The target is the catalytic subunit of a bacterial molybdopterin synthase: MLVLTLDQITIQTEDFNVAQEHQCLLQDAPNIGAIVTFTGLVKEFTKDDNTSLFLEHYSTMTEKVLADIIQQAKQRWPIINSRIIHRIGHLQLGEQIVFVGANSPHRSDAFAACEFIIDFLKTEAPFWKKEITSEGESWVDAKESDRKTRERWYNFIESG

The starting design is a 63-residue minibinder: MKIDLDEFLELLRKLSENENIQITVFQFPDYLKVQIRIKDPDDPSKYEEYEFEFPLENGEVIL

Backbone model:
């Protein structure tokens, strides 16, 4: 069992390089059996051709929430190291918005940890999304499907 | 006082070689949050947990 673990969390306006982030996850742990990564992209919320997003956050609150999500994942799976990057500011359709990486001695654990972190990030992290169209601006509400996806993790643990 | 991040992490790793000490480091761009859990050697179900935050500047930890 690893008794020291490193989890890196960055909230930034700049884009990120997926290959560099993957390489960083390789360099920090000698007993990695799998690395699983996820890259979320900005997708269309409406049929408006000029749609874009503006993202904001409360820095200290967001960082605490992301760290807590990682801690919850580490209580369930043997995560060696993890990485979260979340962008803020103005984003265009198709741009990278979020990166999550997790490594573990075993494939199933790396998949589960990464998916858990993404599901909870989508519902728990206090990012404010504003959709910007040719007709104006509106705030985007959290989706019911994201909440139901997160809730399966509670049923999985409590039913065991 | 300043110490290189890699050197600081190595010191923490050496401390965590004691099986009763478990260390988690959360790294943010401008600070570290270090959580240290010290298990009671006489009662494995008991532990004390400490949390420290250190500024991080240009790859160096400010102590």
């Amino acid at each position: 069992m690893l008794v020291l673990t490193l989890d890196q969390i960055t909230i930034q306006t700049e884009d990120f390089n997926v290959a560099q982030e993957h390489q960083c996850l390789l360099q920090d742990a000698p007993n990695i059996g799998a690395i699983v990564t996820f890259t979320g992209l900005v997708k269309e919320f409406t049929k408006d051709d000029n749609t874009s997003l503006f993202l904001e956050h409360y820095s200290t609150m967001t960082e605490k929430v992301l760290a807590d999500i990682i801690q919850q994942a580490k209580q369930r799976w043997p995560i060696i190291n993890s990485r979260i990057i979340h962008r803020i500011g103005h984003l265009q359709l198709g741009e990278q918005i979020v990166f999550v990486g997790a490594n573990s001695p075993h494939r199933s654990d790396a998949f589960a940890a990464c998916e858990f972190i993404i599901d909870f990030l989508k519902t728990e992290a206090p990012f404010w999304k504003k959709e910007i169209t040719s007709e104006g601006e509106s705030w985007v509400d959290a989706k019911e499907s994201d909440r139901k996806t997160r809730e399966r993790w509670y049923n999985f643990i409590e039913s065991g | 006082m300043k110490i290189d991040l890699d050197e600081f992490l190595e010191l923490l790793r050496k401390l965590s070689e004691n099986e009763n000490i478990q260390i988690t480091v959360f790294q943010f761009p401008d600070y570290l949050k270090v959580q240290i859990r010290i298990k009671d050697p006489d009662d494995p179900s008991k532990y004390e947990e400490y949390e420290f935050e250190f500024p991080l500047e240009n790859g160096e930890v400010i102590l």

The site centers on a strand near the target's N-terminus, L4 to I11, together with the preceding loop and a neighboring helical surface that includes E63 and A67. The binder lays its second strand alongside the target's, pairing backbones through its I23, V25 and Q27, while its first helix leans over the target's V3 and L4.

Both the structures and the shifts in binding we discuss are a computer model's predictions, not measurements. Each variant is compared with the parent, meaning the best design so far.

We begin with L12H/F28I/P29L. In the binder, helix residue L12 grazes the target's L4, strand residue F28 rests against the target's I9 and E63, and loop residue P29 meets its T10. Predicted binding is weaker. The variant has no reliable pose, so we cannot tell which substitution is responsible.

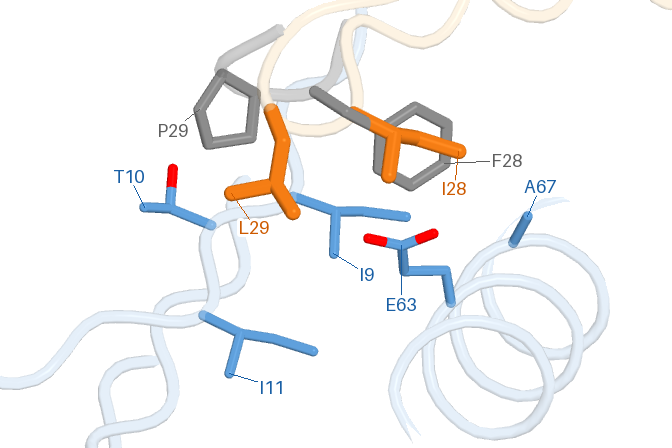
F28I and P29L near the target's I9, T10 and E63, with old side chains in gray, new ones in orange and target residues in blue. These views use one predicted model apiece and draw its polar contacts as dashes; the discussion ignores those that don't recur across predictions.

V25H changes the middle of the pairing strand, where the binder's valine hydrogen-bonds through its backbone to the target's T5 and D7 and lies against its L6. This is expected to hurt, and the placement becomes uncertain. A larger, polar ring probably fits poorly where a compact, strand-favoring side chain meets leucine.

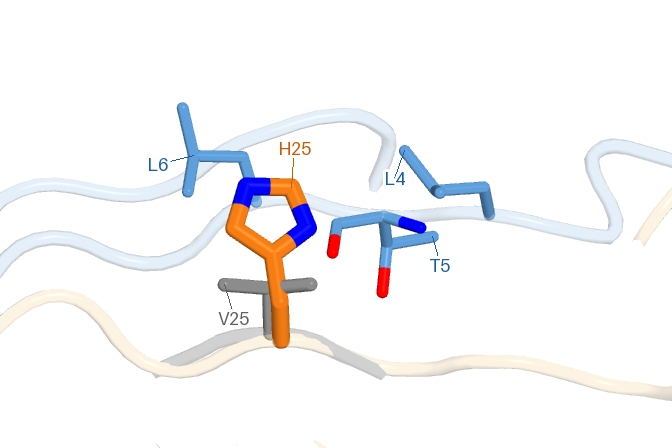
V25H, laid onto the parent's pose, beside the target's L4, T5 and L6.

D6K/S16A alters the binder's first helix, where D6 has no lasting contact and S16 touches the target's V3. The modelled interface improves, and this becomes the parent. Alanine keeps the V3 contact, lysine stays clear of the target, and the binder's L12 now settles against the target's L4. Alanine favors helices and suits a nonpolar neighbor, which may explain the gain, though the two substitutions cannot be separated.

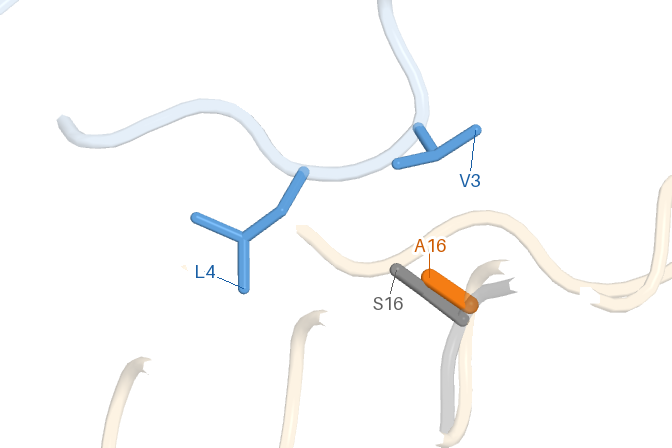
S16A beside the target's V3 and L4.

Next is Q22R/Q27M/Y31E. The binder's Q22 brushes the target's V3, Q27 pairs with the target's D7 and I9 and touches its Q8, and Y31, on the third strand, hydrogen-bonds to its E63. Predicted binding is much weaker, with no dependable pose. One plausible cause is repulsion, since the new glutamate would face E63, which already has the binder's D30 nearby.

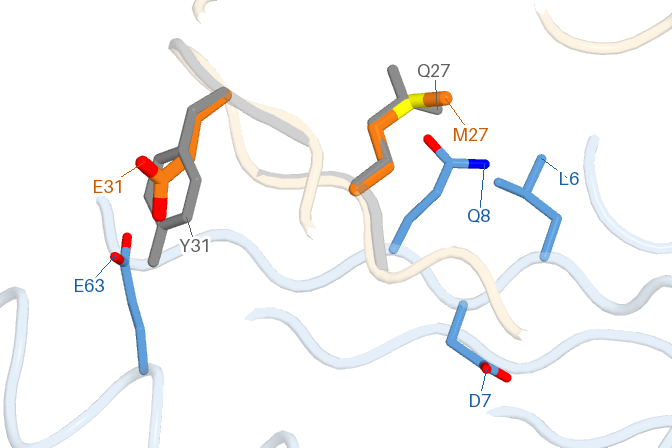
Q27M and Y31E with the target's D7, Q8 and E63.

In L9M/V25A, the binder's helical L9 only skims the target's L4, while V25 covers its L6. The pair is expected to reduce affinity. Methionine reaches both target leucines, and alanine retains the backbone bonds and the L6 contact, so the contacts offer no clear explanation. Alanine's lower preference for strands may matter.

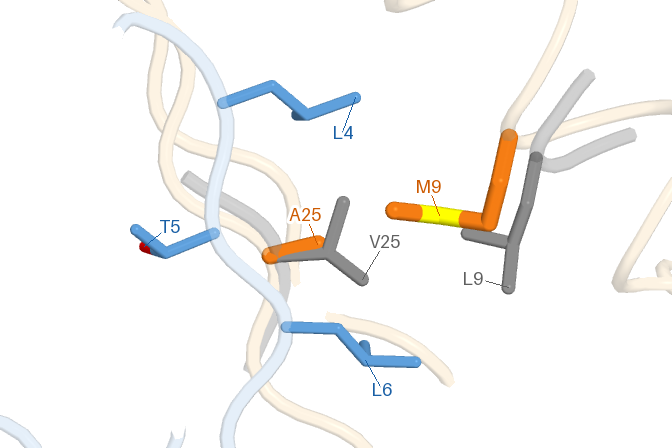
V25A and L9M near the target's L4, T5 and L6.

L12N/F26Y takes the binder's L12, now against the target's L4, and its F26, which spans the target's D7, A67, I70 and Q71. The modelled interface deteriorates, and no pose can be trusted. Both substitutions add polarity at partly nonpolar contacts, and either could be costly.

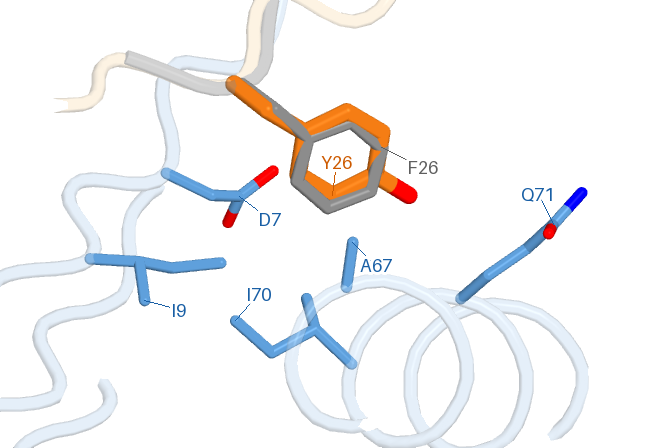
F26Y among the target's D7, A67, I70 and Q71.

Now consider Y31R alone, replacing the binder tyrosine that hydrogen-bonds to the target's E63. Predicted binding is stronger, and we carry the substitution forward. Arginine forms a salt bridge with E63. The likely benefit is that a neutral partner gives way to an oppositely charged one, which may also offset the binder's acidic D30.

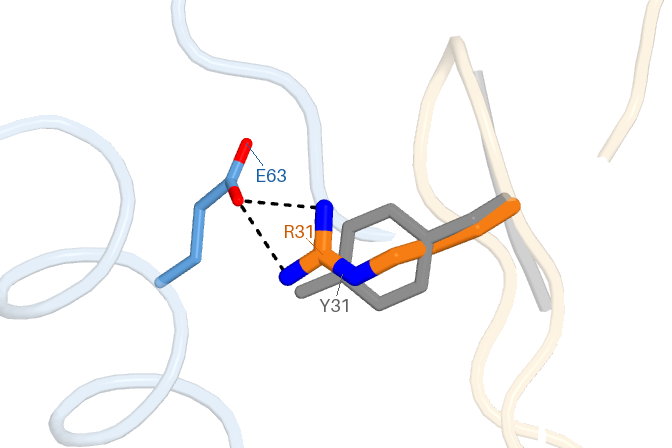
Y31R beside the target's E63.

P29N replaces the binder's loop proline, which sits against the target's T10. It is expected to hurt. Yet asparagine keeps that contact and hydrogen-bonds to the backbone of the target's I9 and I11. Elsewhere, the binder's Q27 gains a bond to the target's Q8, while its T24 loses one to the target's T5. Perhaps the new bonds do not repay the loss of proline's rigidity in this parent.

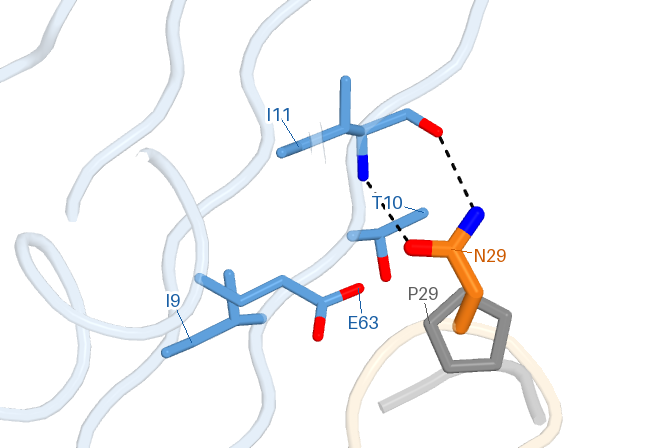
P29N with the target's I9, T10 and I11.

E17Q/V25A/F28M/R31Y touches four binder positions. E17 is away from the interface, V25 lies against the target's L4 and L6, F28 meets its I9 and E63, and R31 holds the salt bridge. The modelled interface deteriorates sharply. Methionine preserves phenylalanine's contacts, but alanine loses both leucines and the restored tyrosine hardly reaches E63. Those two losses are the likeliest causes, despite a new bond from the binder's Q27 to the target's Q8.

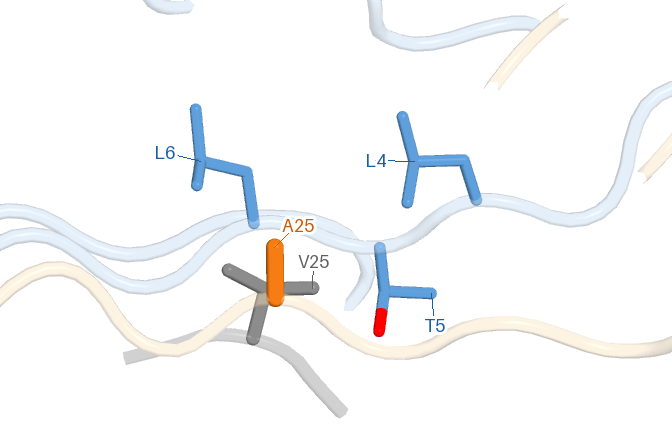
V25A beside the target's L4, T5 and L6.

With L9R/Q27H, we change a binder leucine that lightly touches the target's L4 and L6, and the glutamine paired with the target's D7 and I9. The combination is expected to reduce affinity greatly. The binder shifts: histidine pairs with the target's I9 and I11, and arginine contacts its L6 and hydrogen-bonds to its Q8. Meanwhile, the binder's I23, T24 and V25 all lose their bonds to the target's T5. The new contacts seem a poor trade for the original strand alignment.

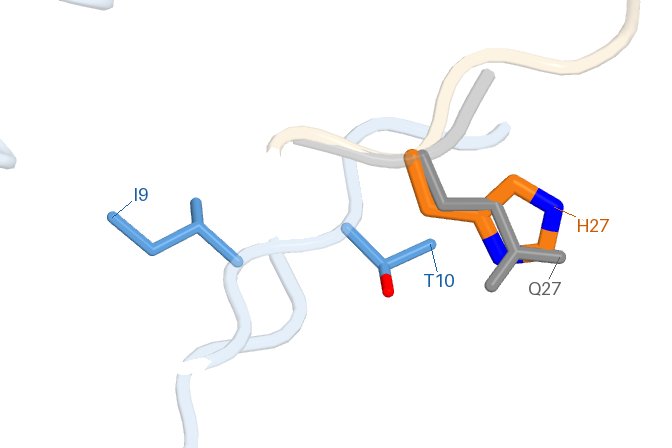
Q27H near the target's I9 and T10, with the parent laid onto the new pose.

L12Y/I23S/P29G replaces two binder residues that touch the target's L4, namely L12 and the strand-pairing I23, along with the proline against the target's T10. Predicted binding is far weaker, and the model finds no convincing placement. Serine would strip nonpolar cover from L4, glycine would loosen the loop, and tyrosine might crowd the helix, but these remain guesses.

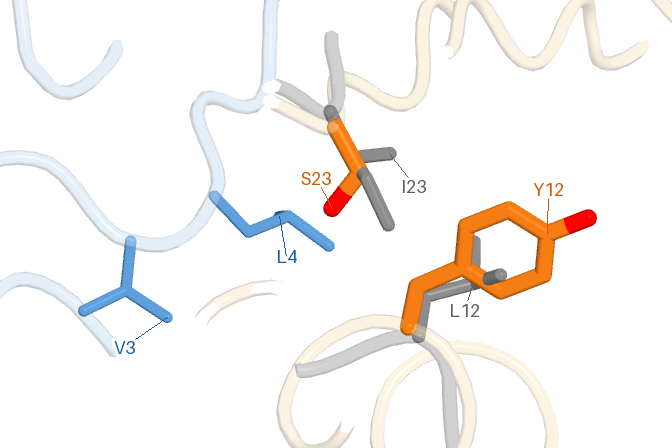
I23S and L12Y, laid onto the parent's pose, near the target's V3 and L4.

In Q22E/F26V/K39F, the binder's Q22 and K39 have no persistent target contacts, whereas F26 reaches the target's D7, A67, I70 and Q71. The set is expected to enhance affinity and becomes the parent. Valine retains only the D7 contact, glutamate grazes the target's L2, and the new phenylalanine stays off the target. The contacts do not explain this gain. Valine may steady the pairing strand, though any of the three substitutions could contribute.

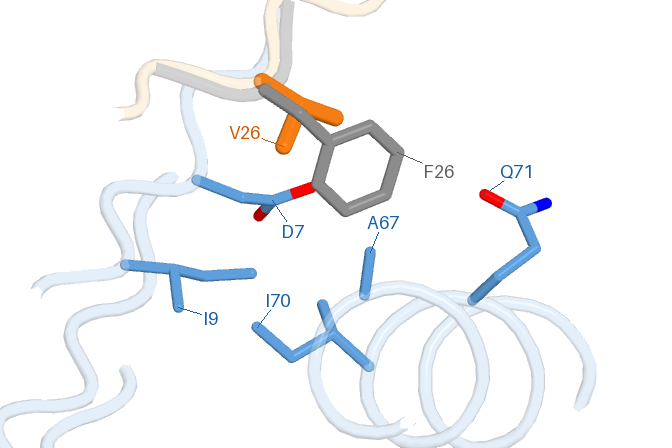
F26V with the target's D7, A67, I70 and Q71.

I21V/E22K/V25A/V26A runs along the binder's second strand. I21 makes no regular contact, E22 skims the target's L2, V25 meets its L6 and V26 its D7. The modelled interface deteriorates. Positions 21 and 22 make only glancing contacts near the target's N-terminus, while A25 loses L6 and A26 scarcely reaches D7. Trimming two neighboring valines probably costs both packing and strand stability.

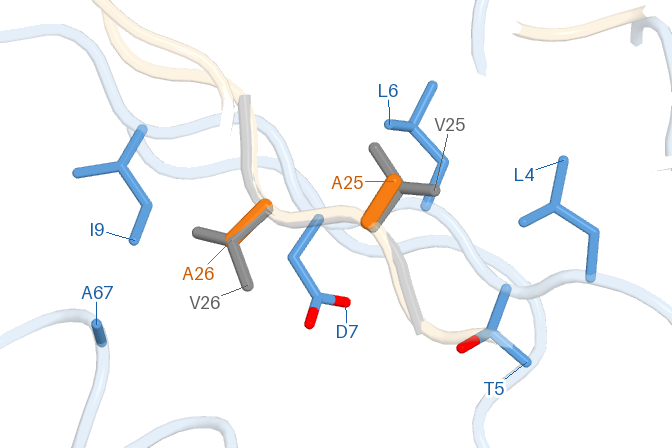
V25A and V26A near the target's L4, L6 and D7.

A16W/R31K changes the binder alanine against the target's V3 and the arginine bridging to its E63. This is expected to hurt badly, and no reliable pose emerges. Lysine keeps the positive charge, so tryptophan's bulk in a spot that accommodates alanine is the more obvious suspect. We cannot clear lysine, however, since its reach and bonding geometry differ from arginine's.

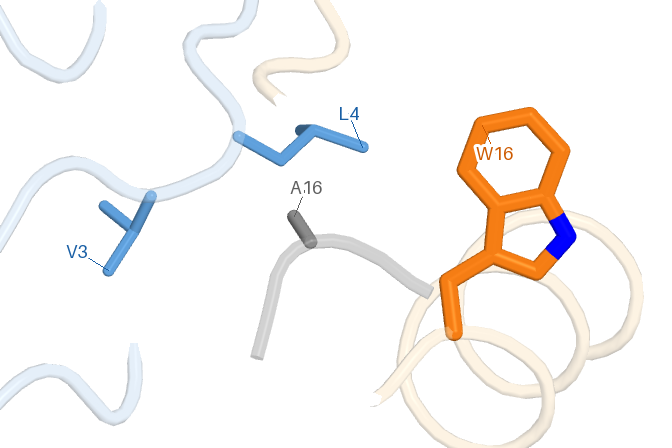
A16W, laid onto the parent's pose, beside the target's V3 and L4.

Then comes E22Y/I23V. The binder's E22 brushes the target's L2, and I23 lies on its L4 while pairing with its T5. Predicted binding is much weaker. The contacts give little warning: tyrosine rests against the target's M1 and L2, and valine keeps L4 and pairs with both V3 and T5. The shorter side chain may cover L4 less well, or tyrosine may be unwelcome at the strand's end.

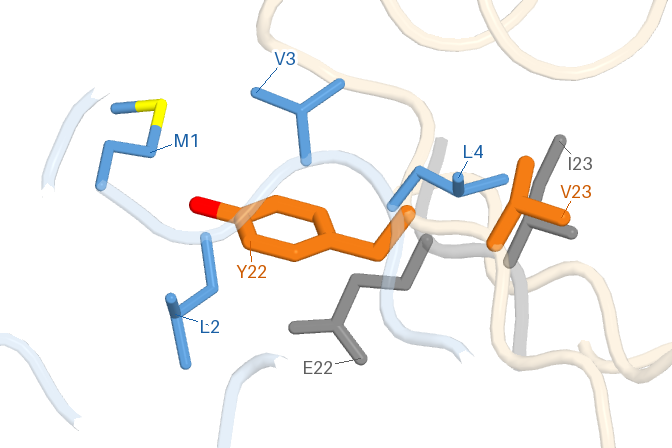
I23V and E22Y with the target's M1, L2, V3 and L4.

V26Y/F28R/P29Y replaces the binder residues that contact the target's D7, its I9 and E63, and its T10, respectively. The modelled interface deteriorates severely, leaving the pose undetermined. Although arginine could in principle pair with E63, it would also put a charge beside nonpolar I9. Two added aromatic rings give further opportunities for a poor fit.

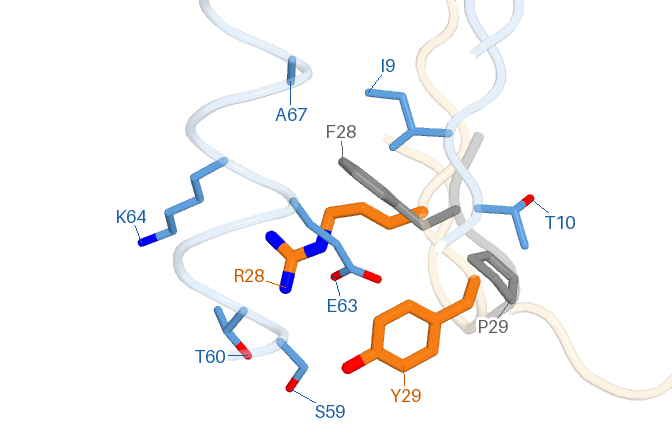
P29Y and F28R, laid onto the parent's pose, near the target's I9, T10, E63 and A67.

P29N now appears alone in the current parent, whose proline still touches the target's T10. Once more it is expected to reduce affinity. Asparagine keeps T10 and bonds to the backbone of the target's I11, and the binder's F28 gains contact with the target's A67. Again the added contacts fall short, possibly because the loop is less constrained.

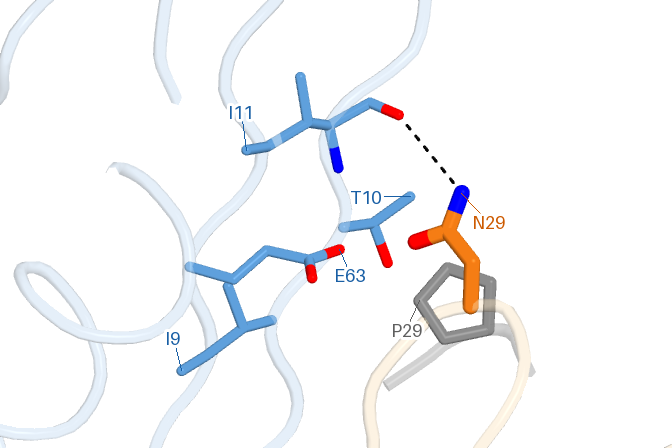
P29N beside the target's I9, T10 and I11.

L9I/Q27V/P29N/N58D combines four binder substitutions. L9 grazes the target's L4 and L6, Q27 pairs with its D7 and I9 and touches Q8, P29 meets its T10, and loop residue N58 is off the interface. Predicted binding is stronger, and this becomes the parent. Isoleucine rests against the target's L6, valine preserves glutamine's contacts, and asparagine bonds to the backbone of the target's I11. The binder's F28 reaches the target's A67 and its R13 bonds to the backbone of the target's D28, although binder D30 sits near the like-charged target E63.

Since P29N alone is unfavorable in two earlier parents, the other substitutions probably either outweigh it or change its setting. Firmer packing at position 9 and a strand-favoring valine at 27 are both plausible contributors.

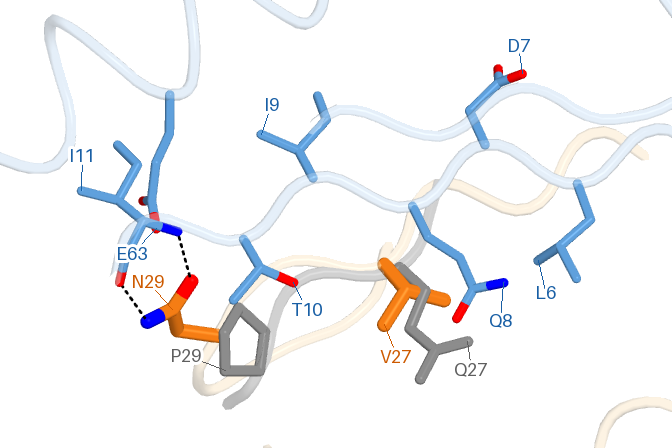
Q27V and P29N along the target's strand from L6 to I11.

I21K/T24S/V27A alters the binder's I21, which skims the target's V3, T24, which lightly touches its T5, D7 and K74, and V27, which pairs with its strand and meets Q8. Predicted binding is essentially unchanged, so the parent stays. Lysine still grazes V3, alanine keeps valine's contacts, and serine hydrogen-bonds to K74. The binder's A16 and V26 lose their contacts with the target's V3 and D7, so gains and losses may cancel.

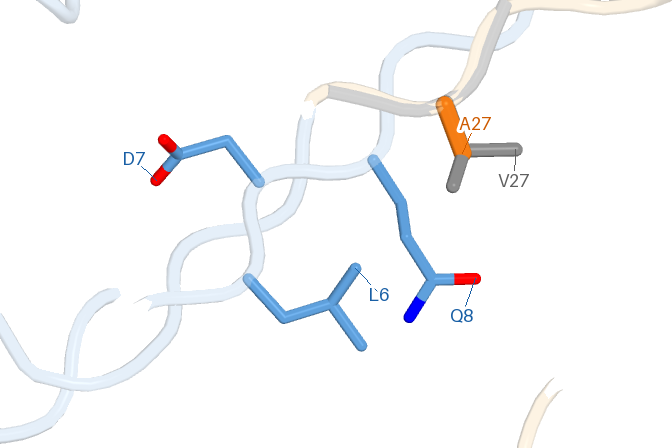
V27A beside the target's L6, D7 and Q8.

The best design overall therefore carries D6K/L9I/S16A/Q22E/F26V/Q27V/P29N/Y31R/K39F/N58D. Its modelled interface is confidently placed, and its predicted binding is far stronger than that of the starting design.

Its sequence is: MKIDLKEFIELLRKLAENENIEITVVVFNDRLKVQIRIFDPDDPSKYEEYEFEFPLEDGEVIL

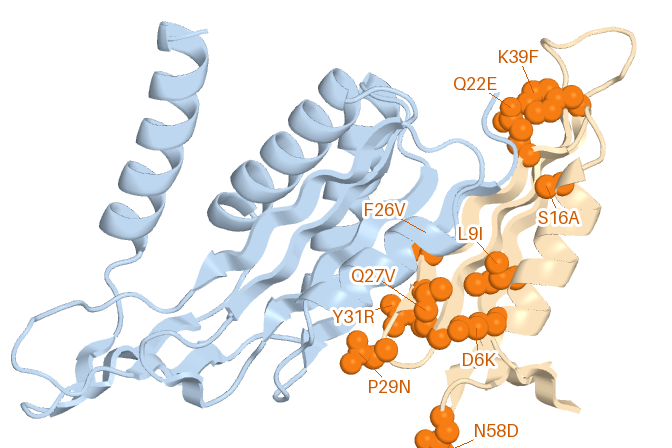
The final complex, with the target in pale blue, the binder in pale orange and side chains that differ from the start as orange spheres.

So what does this target want? The predictions favor a binder strand that stays aligned with the target's V3 to I9, pairing through binder positions 23, 25 and 27. They favor isoleucine at 23 and valine at 25 over the target's L4 and L6, with compact side chains at 26 and 27. From the binder's helix, I9, R13 and a small residue at 16 cover the target's L6, L4 and V3. Farther along, binder F28 meets the target's I9 and A67, and arginine at 31, the one gain isolated to a single substitution, answers the target's E63. At binder position 29, proline is preferred in direct comparisons, and asparagine is retained only alongside other changes.

The predictions disfavor histidine at binder position 25. With less certainty, because these substitutions come in groups, they also disfavor shrinking 23 or 25, polar residues at 12, bulk at 16, tyrosine at 26 and an acid at 31. Extra contacts are not enough to improve the modelled interface, least of all when they come with a shift in the strand pairing.